# Antibody Fv variants against a helix-turn-helix regulator

The surface covered by the binder lay on a helix-turn-helix transcriptional regulator from Bacillales. It comprised a short loop and the helices around it, with a mixture of charged, polar and hydrophobic side chains.

Target sequence: MPSHVIYCCIPTWYNLPLDRYLLLRGASELALARGRCRLRYLLKRANMSQAELARRTEYSRQQVSNWVNNREKIPWDAALNISYVLSCHMEELYEIVNV

Starting Fv: VH: QVQLVQSGAEVKKPGSSVKVSCKASGGNFNDYTIHWVRQAPGQGLEWIGRIFPGVGTTNYNQKFKGRATITADKSTSTAYMELSSLRSEDTAVYYCARTDLSESYPLAYWGQGTLVTVSS VL: QIQLTQSPSSLSASVGDRVTITCSASSSVDDIYWYQQKPGKAPKAWIYYTSNLESGVPSRFSGSGSGTDYTLTISSLQPEDFATYYCQQFSNYLRTFGGGTKVEIK

Backbone model:
Amino acid sequence: MPSHVIYCCIPTWYNLPLDRYLLLRGASELALARGRCRLRYLLKRANMSQAELARRTEYSRQQVSNWVNNREKIPWDAALNISYVLSCHMEELYEIVNV
Amino acid sequence: QVQLVQSGAEVKKPGSSVKVSCKASGGNFNDYTIHWVRQAPGQGLEWIGRIFPGVGTTNYNQKFKGRATITADKSTSTAYMELSSLRSEDTAVYYCARTDLSESYPLAYWGQGTLVTVSS
Amino acid sequence: QIQLTQSPSSLSASVGDRVTITCSASSSVDDIYWYQQKPGKAPKAWIYYTSNLESGVPSRFSGSGSGTDYTLTISSLQPEDFATYYCQQFSNYLRTFGGGTKVEIK
């Protein structure tokens, strides 16, 4: 299950009763992290420029560019603002990878 | 037409708190950031912080972190700034302001200001 | 954390004079924004993105600069131009104002 599976939401097996051994194994094999930023794609999908995203969130154009080009990771509060402005879920902002 | 209307002047004692309101009209309250800026008598402008009402996220000038609390009530389109542990140095006109979503970052719309006087 | 230093802190000039106000940043910024404030009034947005005039701002006003050094210029000072002018920058979301330049007309 947990190889490089991409999750858009919390998996339903989180709510299932699992024995302690299987739960610990699952947690050990499922270490999710943010991969590449998807802002360039999401901006295109929303027909919105980086400059417009910057204006709506009141982050600088340089900061938005740094996120789009993977020079920095988006902080939590910025991700909340960006996902609200783009009408998407926060987890859509990044490719999700196993590490 | 954007308009920001603030609550009236207040006189406070040192050590108390003040909460200033800012009612916004003429736009989508959830879609733009409300800022708070103060100006002591004869002094320059000082940025306190901001709130993005659509999500409720806030950011503060480090000088005010721990004393300032900015909130918003989406149902009434009203932002609030509360400043605690007041001192005489906090005597100032407190402004709310917001950006224009169109083409710029400047604080394009300002409330009329609220004088807060801190004296014994 | 970026500090803005305006110069001069005040000036006195005659109608028709060319007036220049400077704003220096402690480190490089992308753009500077200018505000005009008259006594007893809230500030008005005046210049955005360094050089663009807000709607209704007379063409005698101009802004320029890059990096750390920015200016606001009034080509021919008029009586209605007496006010205090503030520069402003932001980085990420933090906003910093300069100390202001008071323009008085002789």

All structures and effects described here were computed, and none was measured. Binder residues carry the label VH or VL and are numbered sequentially along each chain. Each mutant was made from, and compared with, the best design up to that point, called the reference.

## CDR-H2, CDR-H3 and CDR-L3

The starting Fv could not be placed reliably on the target, so its residues had no assignable contacts. VH Thr57Ser, which removed a methyl group from CDR-H2, was expected to reduce affinity. The mutant's placement was also uncertain, leaving the effect unexplained.

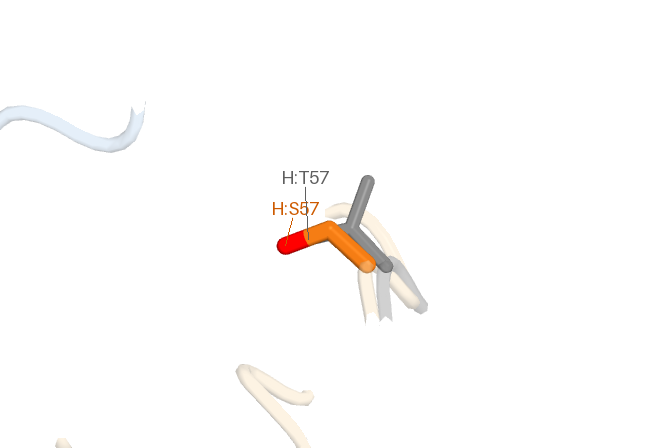
VH Thr57Ser with the reference laid onto the mutant's pose, the old side chain gray and the new one orange; target residues, blue elsewhere, are too distant to be drawn. These views use one predicted model apiece and draw its polar contacts as dashes; the text follows the consensus of the predictions, so the two can differ.

VH Tyr105Arg/VL Tyr93Thr replaced a tyrosine in each of CDR-H3 and CDR-L3. Predicted affinity was essentially unchanged, no binding mode emerged, and the starting Fv remained the reference.

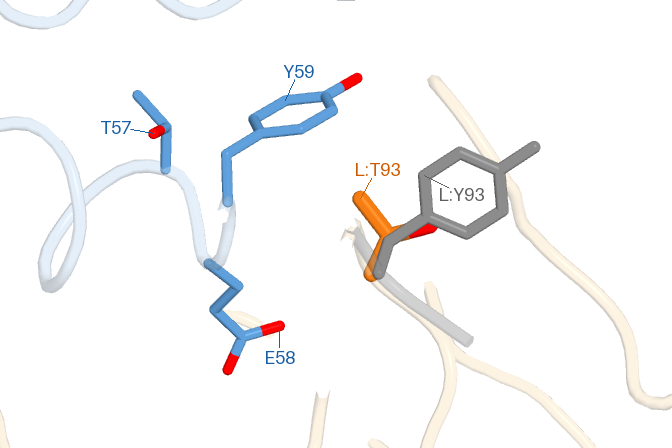
VL Tyr93Thr beside target Thr57, Glu58 and Tyr59.

VH Gly54Met/Tyr105Asn added a side chain in CDR-H2 and shortened one in CDR-H3. The pair was predicted to destabilize the complex. Neither mutation could be singled out, and the model was too uncertain to suggest a cause.

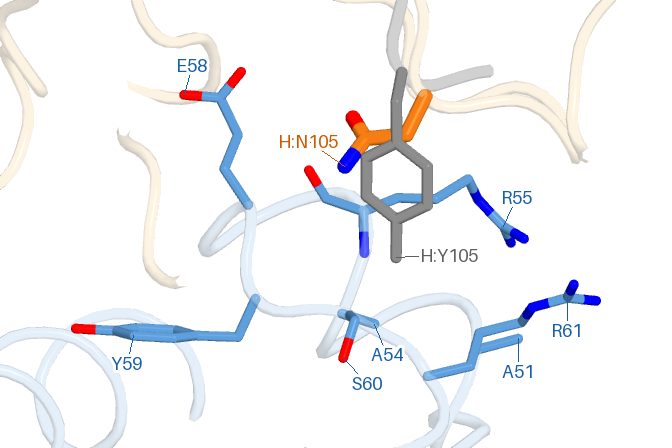
VH Tyr105Asn near target Ala54, Arg55, Glu58 and Tyr59.

VH Phe52Ser exchanged an aromatic ring in CDR-H2 for a small polar group. Reduced affinity was expected, again without a dependable structure to interpret.

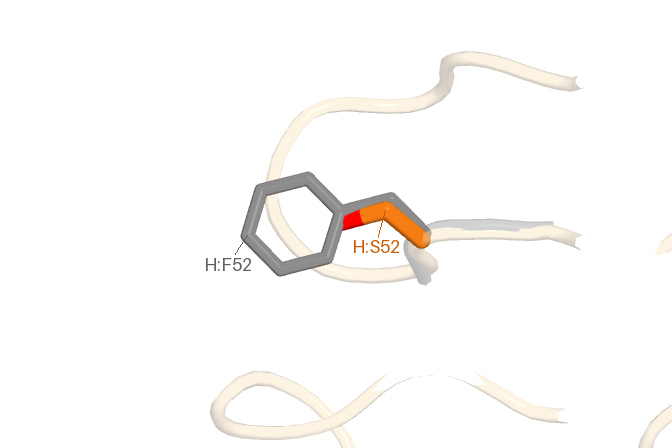
VH Phe52Ser with the reference laid onto the mutant's pose and no target residue in range.

VH Glu103Lys reversed a charge in CDR-H3. It was predicted to stabilize the complex greatly and became the reference. The Fv now adopted a defined position, in which the lysine only grazed target Arg55. So slight a contact did not explain the gain, which may have come from altered loop conformation or from removing a negative charge that opposed target Glu58.

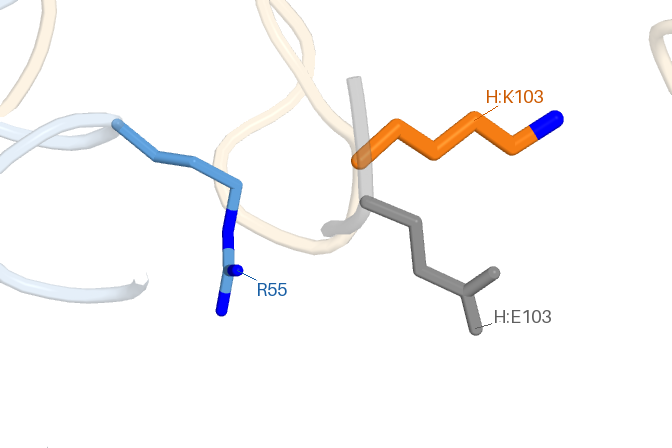
VH Glu103Lys beside target Arg55.

## The target loop and its flanks

VL Phe90Gly removed a CDR-L3 ring that lay against target Glu58 and Tyr59. The mutation was expected to reduce affinity sharply, and the defined binding mode disappeared. Lost packing and added backbone flexibility were both plausible causes.

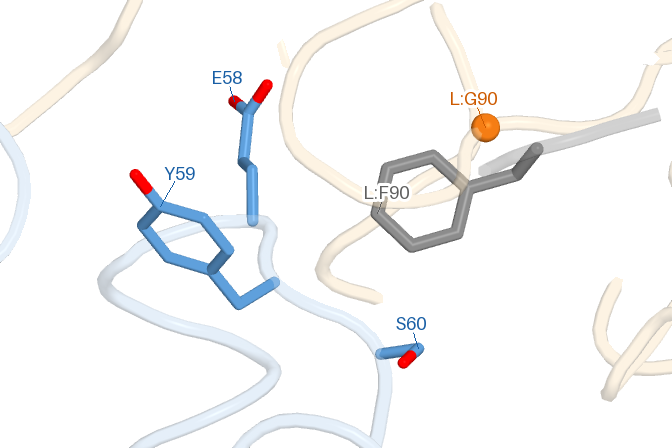
VL Phe90Gly with target Glu58, Tyr59 and Ser60.

VL Phe90Asp replaced the same ring with a carboxylate. Strong destabilization was predicted, with no reliable placement. Repulsion from target Glu58 may have contributed, but loss of the ring was the simpler explanation for both substitutions.

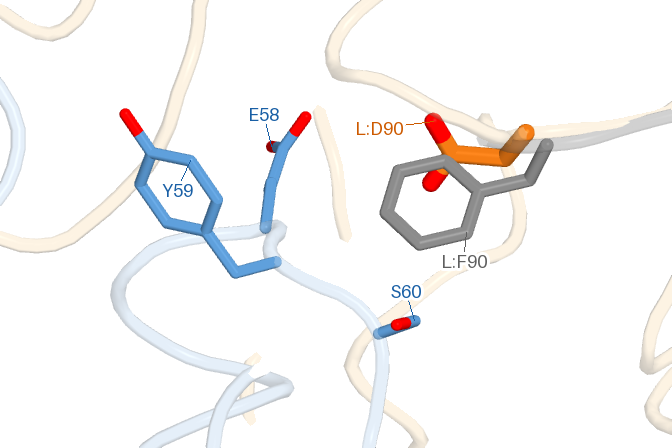
VL Phe90Asp laid onto the reference pose, with target Glu58, Tyr59 and Ser60.

VH Thr99Glu/VL Asn92Ser altered two polar contacts. VH Thr99 had hydrogen-bonded to target Glu58, while VL Asn92 had rested against target Tyr59 and Gln63 and hydrogen-bonded to target Ser60 and Gln63. A large reduction in affinity was expected, and the Fv's position became uncertain. Either an acid facing target Glu58 or the shorter reach of serine could have been responsible.

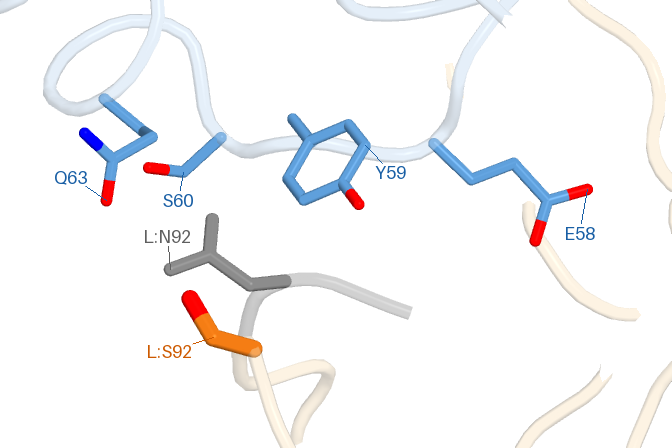
VL Asn92Ser laid onto the reference pose, with target Glu58, Tyr59, Ser60 and Gln63.

VH Val55Ile/VL Tyr49Gln changed a valine that touched target Leu80 and Tyr84 and a tyrosine that touched target Arg61. Together they were predicted to destabilize the complex severely. No new contacts could be assigned, and possible crowding by isoleucine could not be separated from loss of the ring.

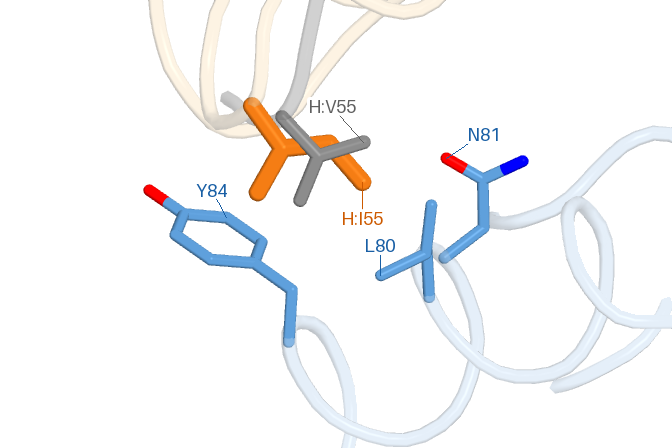
VH Val55Ile facing target Leu80, Asn81 and Tyr84.

VH Arg50Leu replaced a CDR-H2 arginine that formed a salt bridge with target Glu58 and a hydrogen bond to the backbone of target Thr57. It was expected to reduce affinity greatly, and no clear binding mode remained. Leucine's side chain can make neither interaction, which probably accounted for the loss.

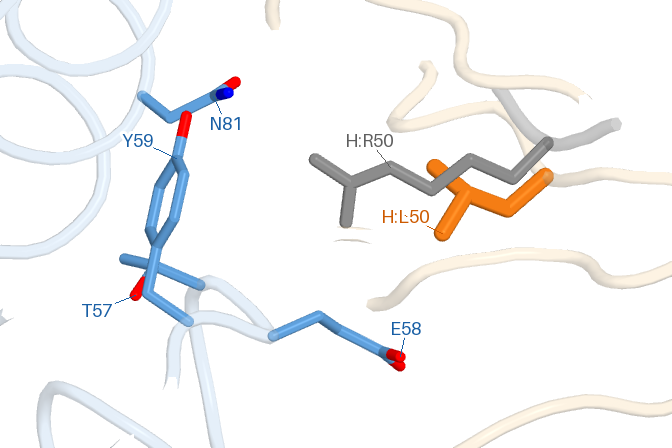
VH Arg50Leu with target Thr57, Glu58, Tyr59 and Asn81.

## The VH loops along the target helices

VH Val55Pro placed a cyclic residue where valine had met target Leu80 and Tyr84. A large enhancement of affinity was expected, and this mutant became the reference. Proline kept both contacts and added target Asn81, against which VH Thr57 now also packed, while VH Leu101 lost its packing with target Arg56. The ring may have held CDR-H2 in a shape that fitted this helix.

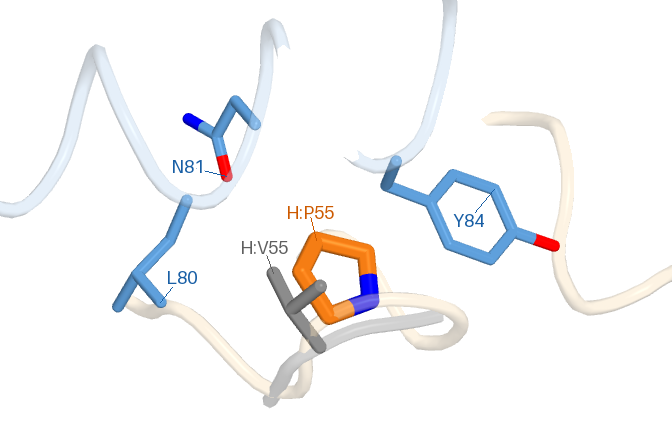
VH Val55Pro facing target Leu80, Asn81 and Tyr84.

VH Thr99Asn/Lys103Glu changed two residues that, in this reference, only brushed target Glu58 and Arg55, respectively. The complex was predicted to be strongly destabilized, and its geometry became uncertain. This agreed with the earlier preference for lysine at VH position 103, although the asparagine may have contributed.

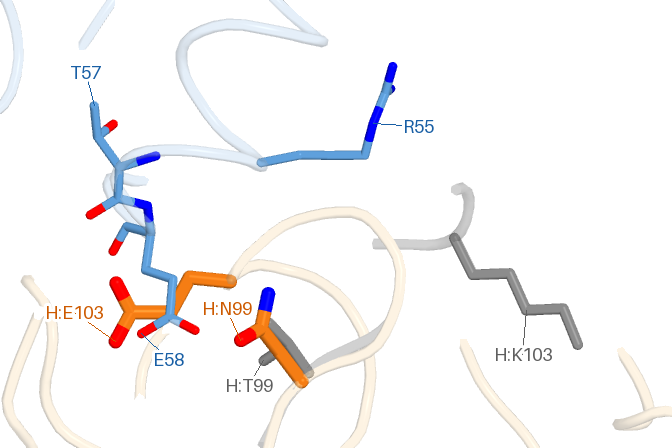
VH Thr99Asn/Lys103Glu laid onto the reference pose, with target Arg55, Thr57 and Glu58.

VH Thr99His altered only the threonine bordering target Glu58. It was expected to reduce affinity substantially. The Fv took up a different position, with the histidine against target Val99 at the C terminus, suggesting that the original arrangement had little room for a larger residue.

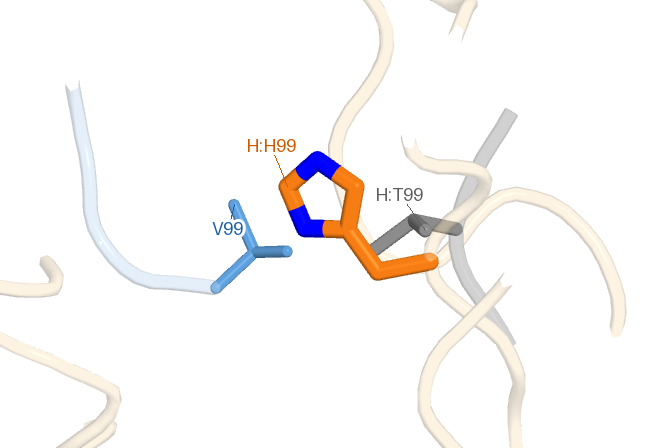
VH Thr99His and target Val99, with the reference laid onto the mutant's pose.

VH Phe52Tyr/VL Tyr49Ser added a hydroxyl to a ring seated on target Asn81, Tyr84 and Val85, and shortened a tyrosine that no longer made a consistent contact. Marked destabilization was predicted. VH Tyr52 kept the same neighbours, but the Fv shifted. The hydroxyl may have suited this largely nonpolar patch poorly, or VL Tyr49 may have had an indirect role.

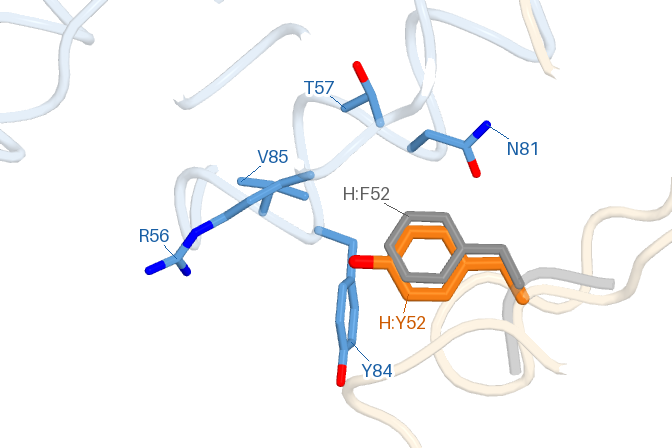
VH Phe52Tyr among target Arg56, Thr57, Asn81, Tyr84 and Val85.

VH Pro55Ser exchanged the proline lying on target Leu80, Asn81 and Tyr84 for a more flexible, polar residue. The expected reduction in affinity was large. The Fv was modelled in another position, with the serine just reaching target Leu30, consistent with a need for compact nonpolar packing and a constrained loop.

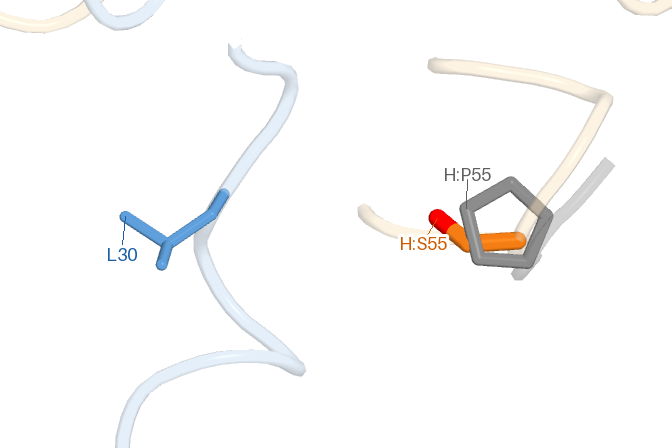
VH Pro55Ser and target Leu30, with the reference laid onto the mutant's pose.

## CDR-H3 and CDR-L3 near target Arg55 and Glu58

VH Leu101Gly/Pro106Gln replaced a leucine in marginal contact with target Arg55 and a proline with no persistent target contact. The pair was predicted to stabilize the complex and was carried into the reference. The backbone of VH Gly101 hydrogen-bonded to target Arg55, VH Gln106 found no lasting partner on the target, and VL Asn92 lost its hydrogen bond to target Gln63. A more pliable CDR-H3 may have allowed the new bond, but neither mutation was tested alone.

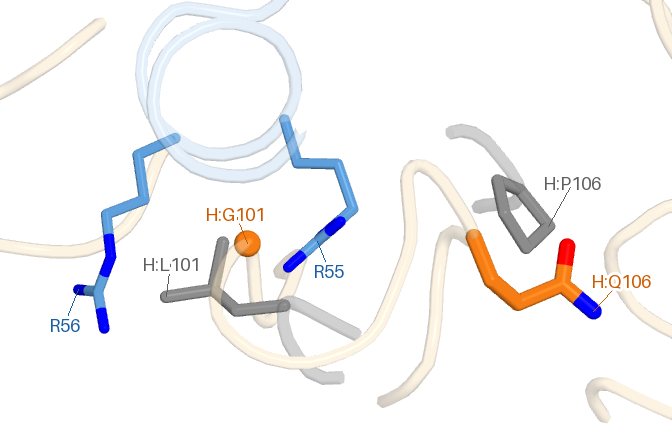
VH Leu101Gly/Pro106Gln with target Arg55 and Arg56.

VL Arg95Tyr replaced the CDR-L3 arginine that formed a salt bridge with target Glu58. It was expected to reduce affinity. Tyrosine packed against the glutamate but could not pair with its charge. VH Gly101 also lost its bond to target Arg55, and VL Asn92 lost packing with target Tyr59 and a hydrogen bond to target Ser60, suggesting that the salt bridge helped align neighbouring contacts.

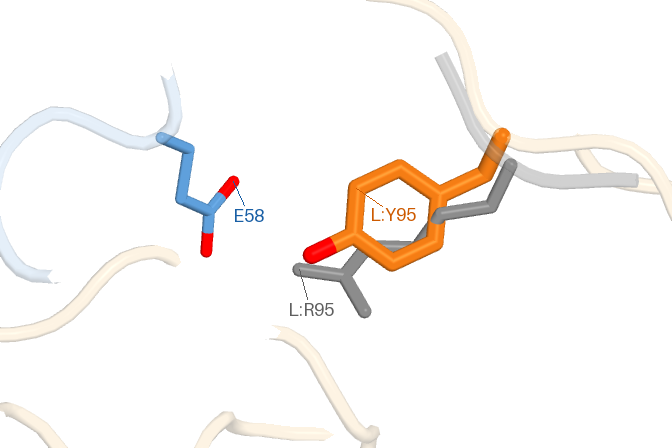
VL Arg95Tyr beside target Glu58.

## The interface as a whole

The highest-ranked design carried VH Val55Pro/Leu101Gly/Glu103Lys/Pro106Gln, with VL unchanged. These mutations were expected to enhance affinity greatly over the starting Fv, and the interface was modelled with confidence.

Final Fv: VH: QVQLVQSGAEVKKPGSSVKVSCKASGGNFNDYTIHWVRQAPGQGLEWIGRIFPGPGTTNYNQKFKGRATITADKSTSTAYMELSSLRSEDTAVYYCARTDGSKSYQLAYWGQGTLVTVSS VL: QIQLTQSPSSLSASVGDRVTITCSASSSVDDIYWYQQKPGKAPKAWIYYTSNLESGVPSRFSGSGSGTDYTLTISSLQPEDFATYYCQQFSNYLRTFGGGTKVEIK

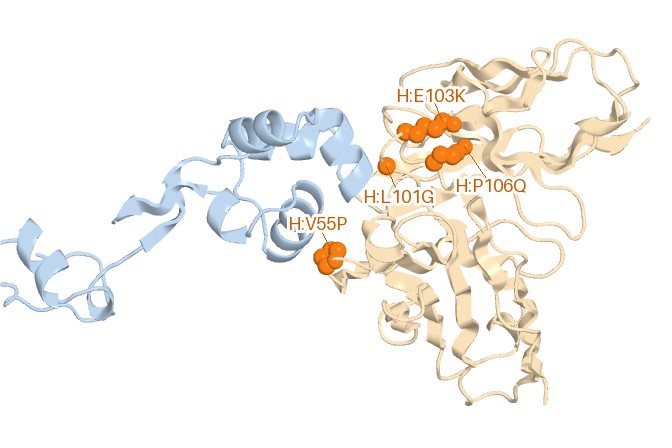
The final complex, with the target pale blue, the binder pale orange and side chains that differ from the start as orange spheres.

The predictions favored a binder that surrounded target Glu58 with positive charge and hydrogen-bond donors: salt bridges from VH Arg50 and VL Arg95, and hydrogen bonds from VH Thr33 and His35. Aromatic rings from VL Phe90, VL Tyr93 and VH Tyr105 covered the same target loop, although only VL Phe90 was tested alone. The amide residue VL Asn92 bonded to target Ser60, and the acidic VL Asp31 paired with target Arg61.

On the helix bearing target Leu80, Asn81, Tyr84 and Val85, the models favored the nonpolar rings of VH Phe52 and Pro55, with VH Thr57 supplying packing and a hydrogen bond. In CDR-H3, they favored lysine over glutamate at VH position 103, and the VH Gly101/Gln106 pair, with the loop's backbone bonding to target Arg55. They argued against replacing either arginine at target Glu58 with a neutral residue, removing the ring of VL Phe90 or VH Phe52, placing serine at VH position 55 or 57, or enlarging VH Thr99.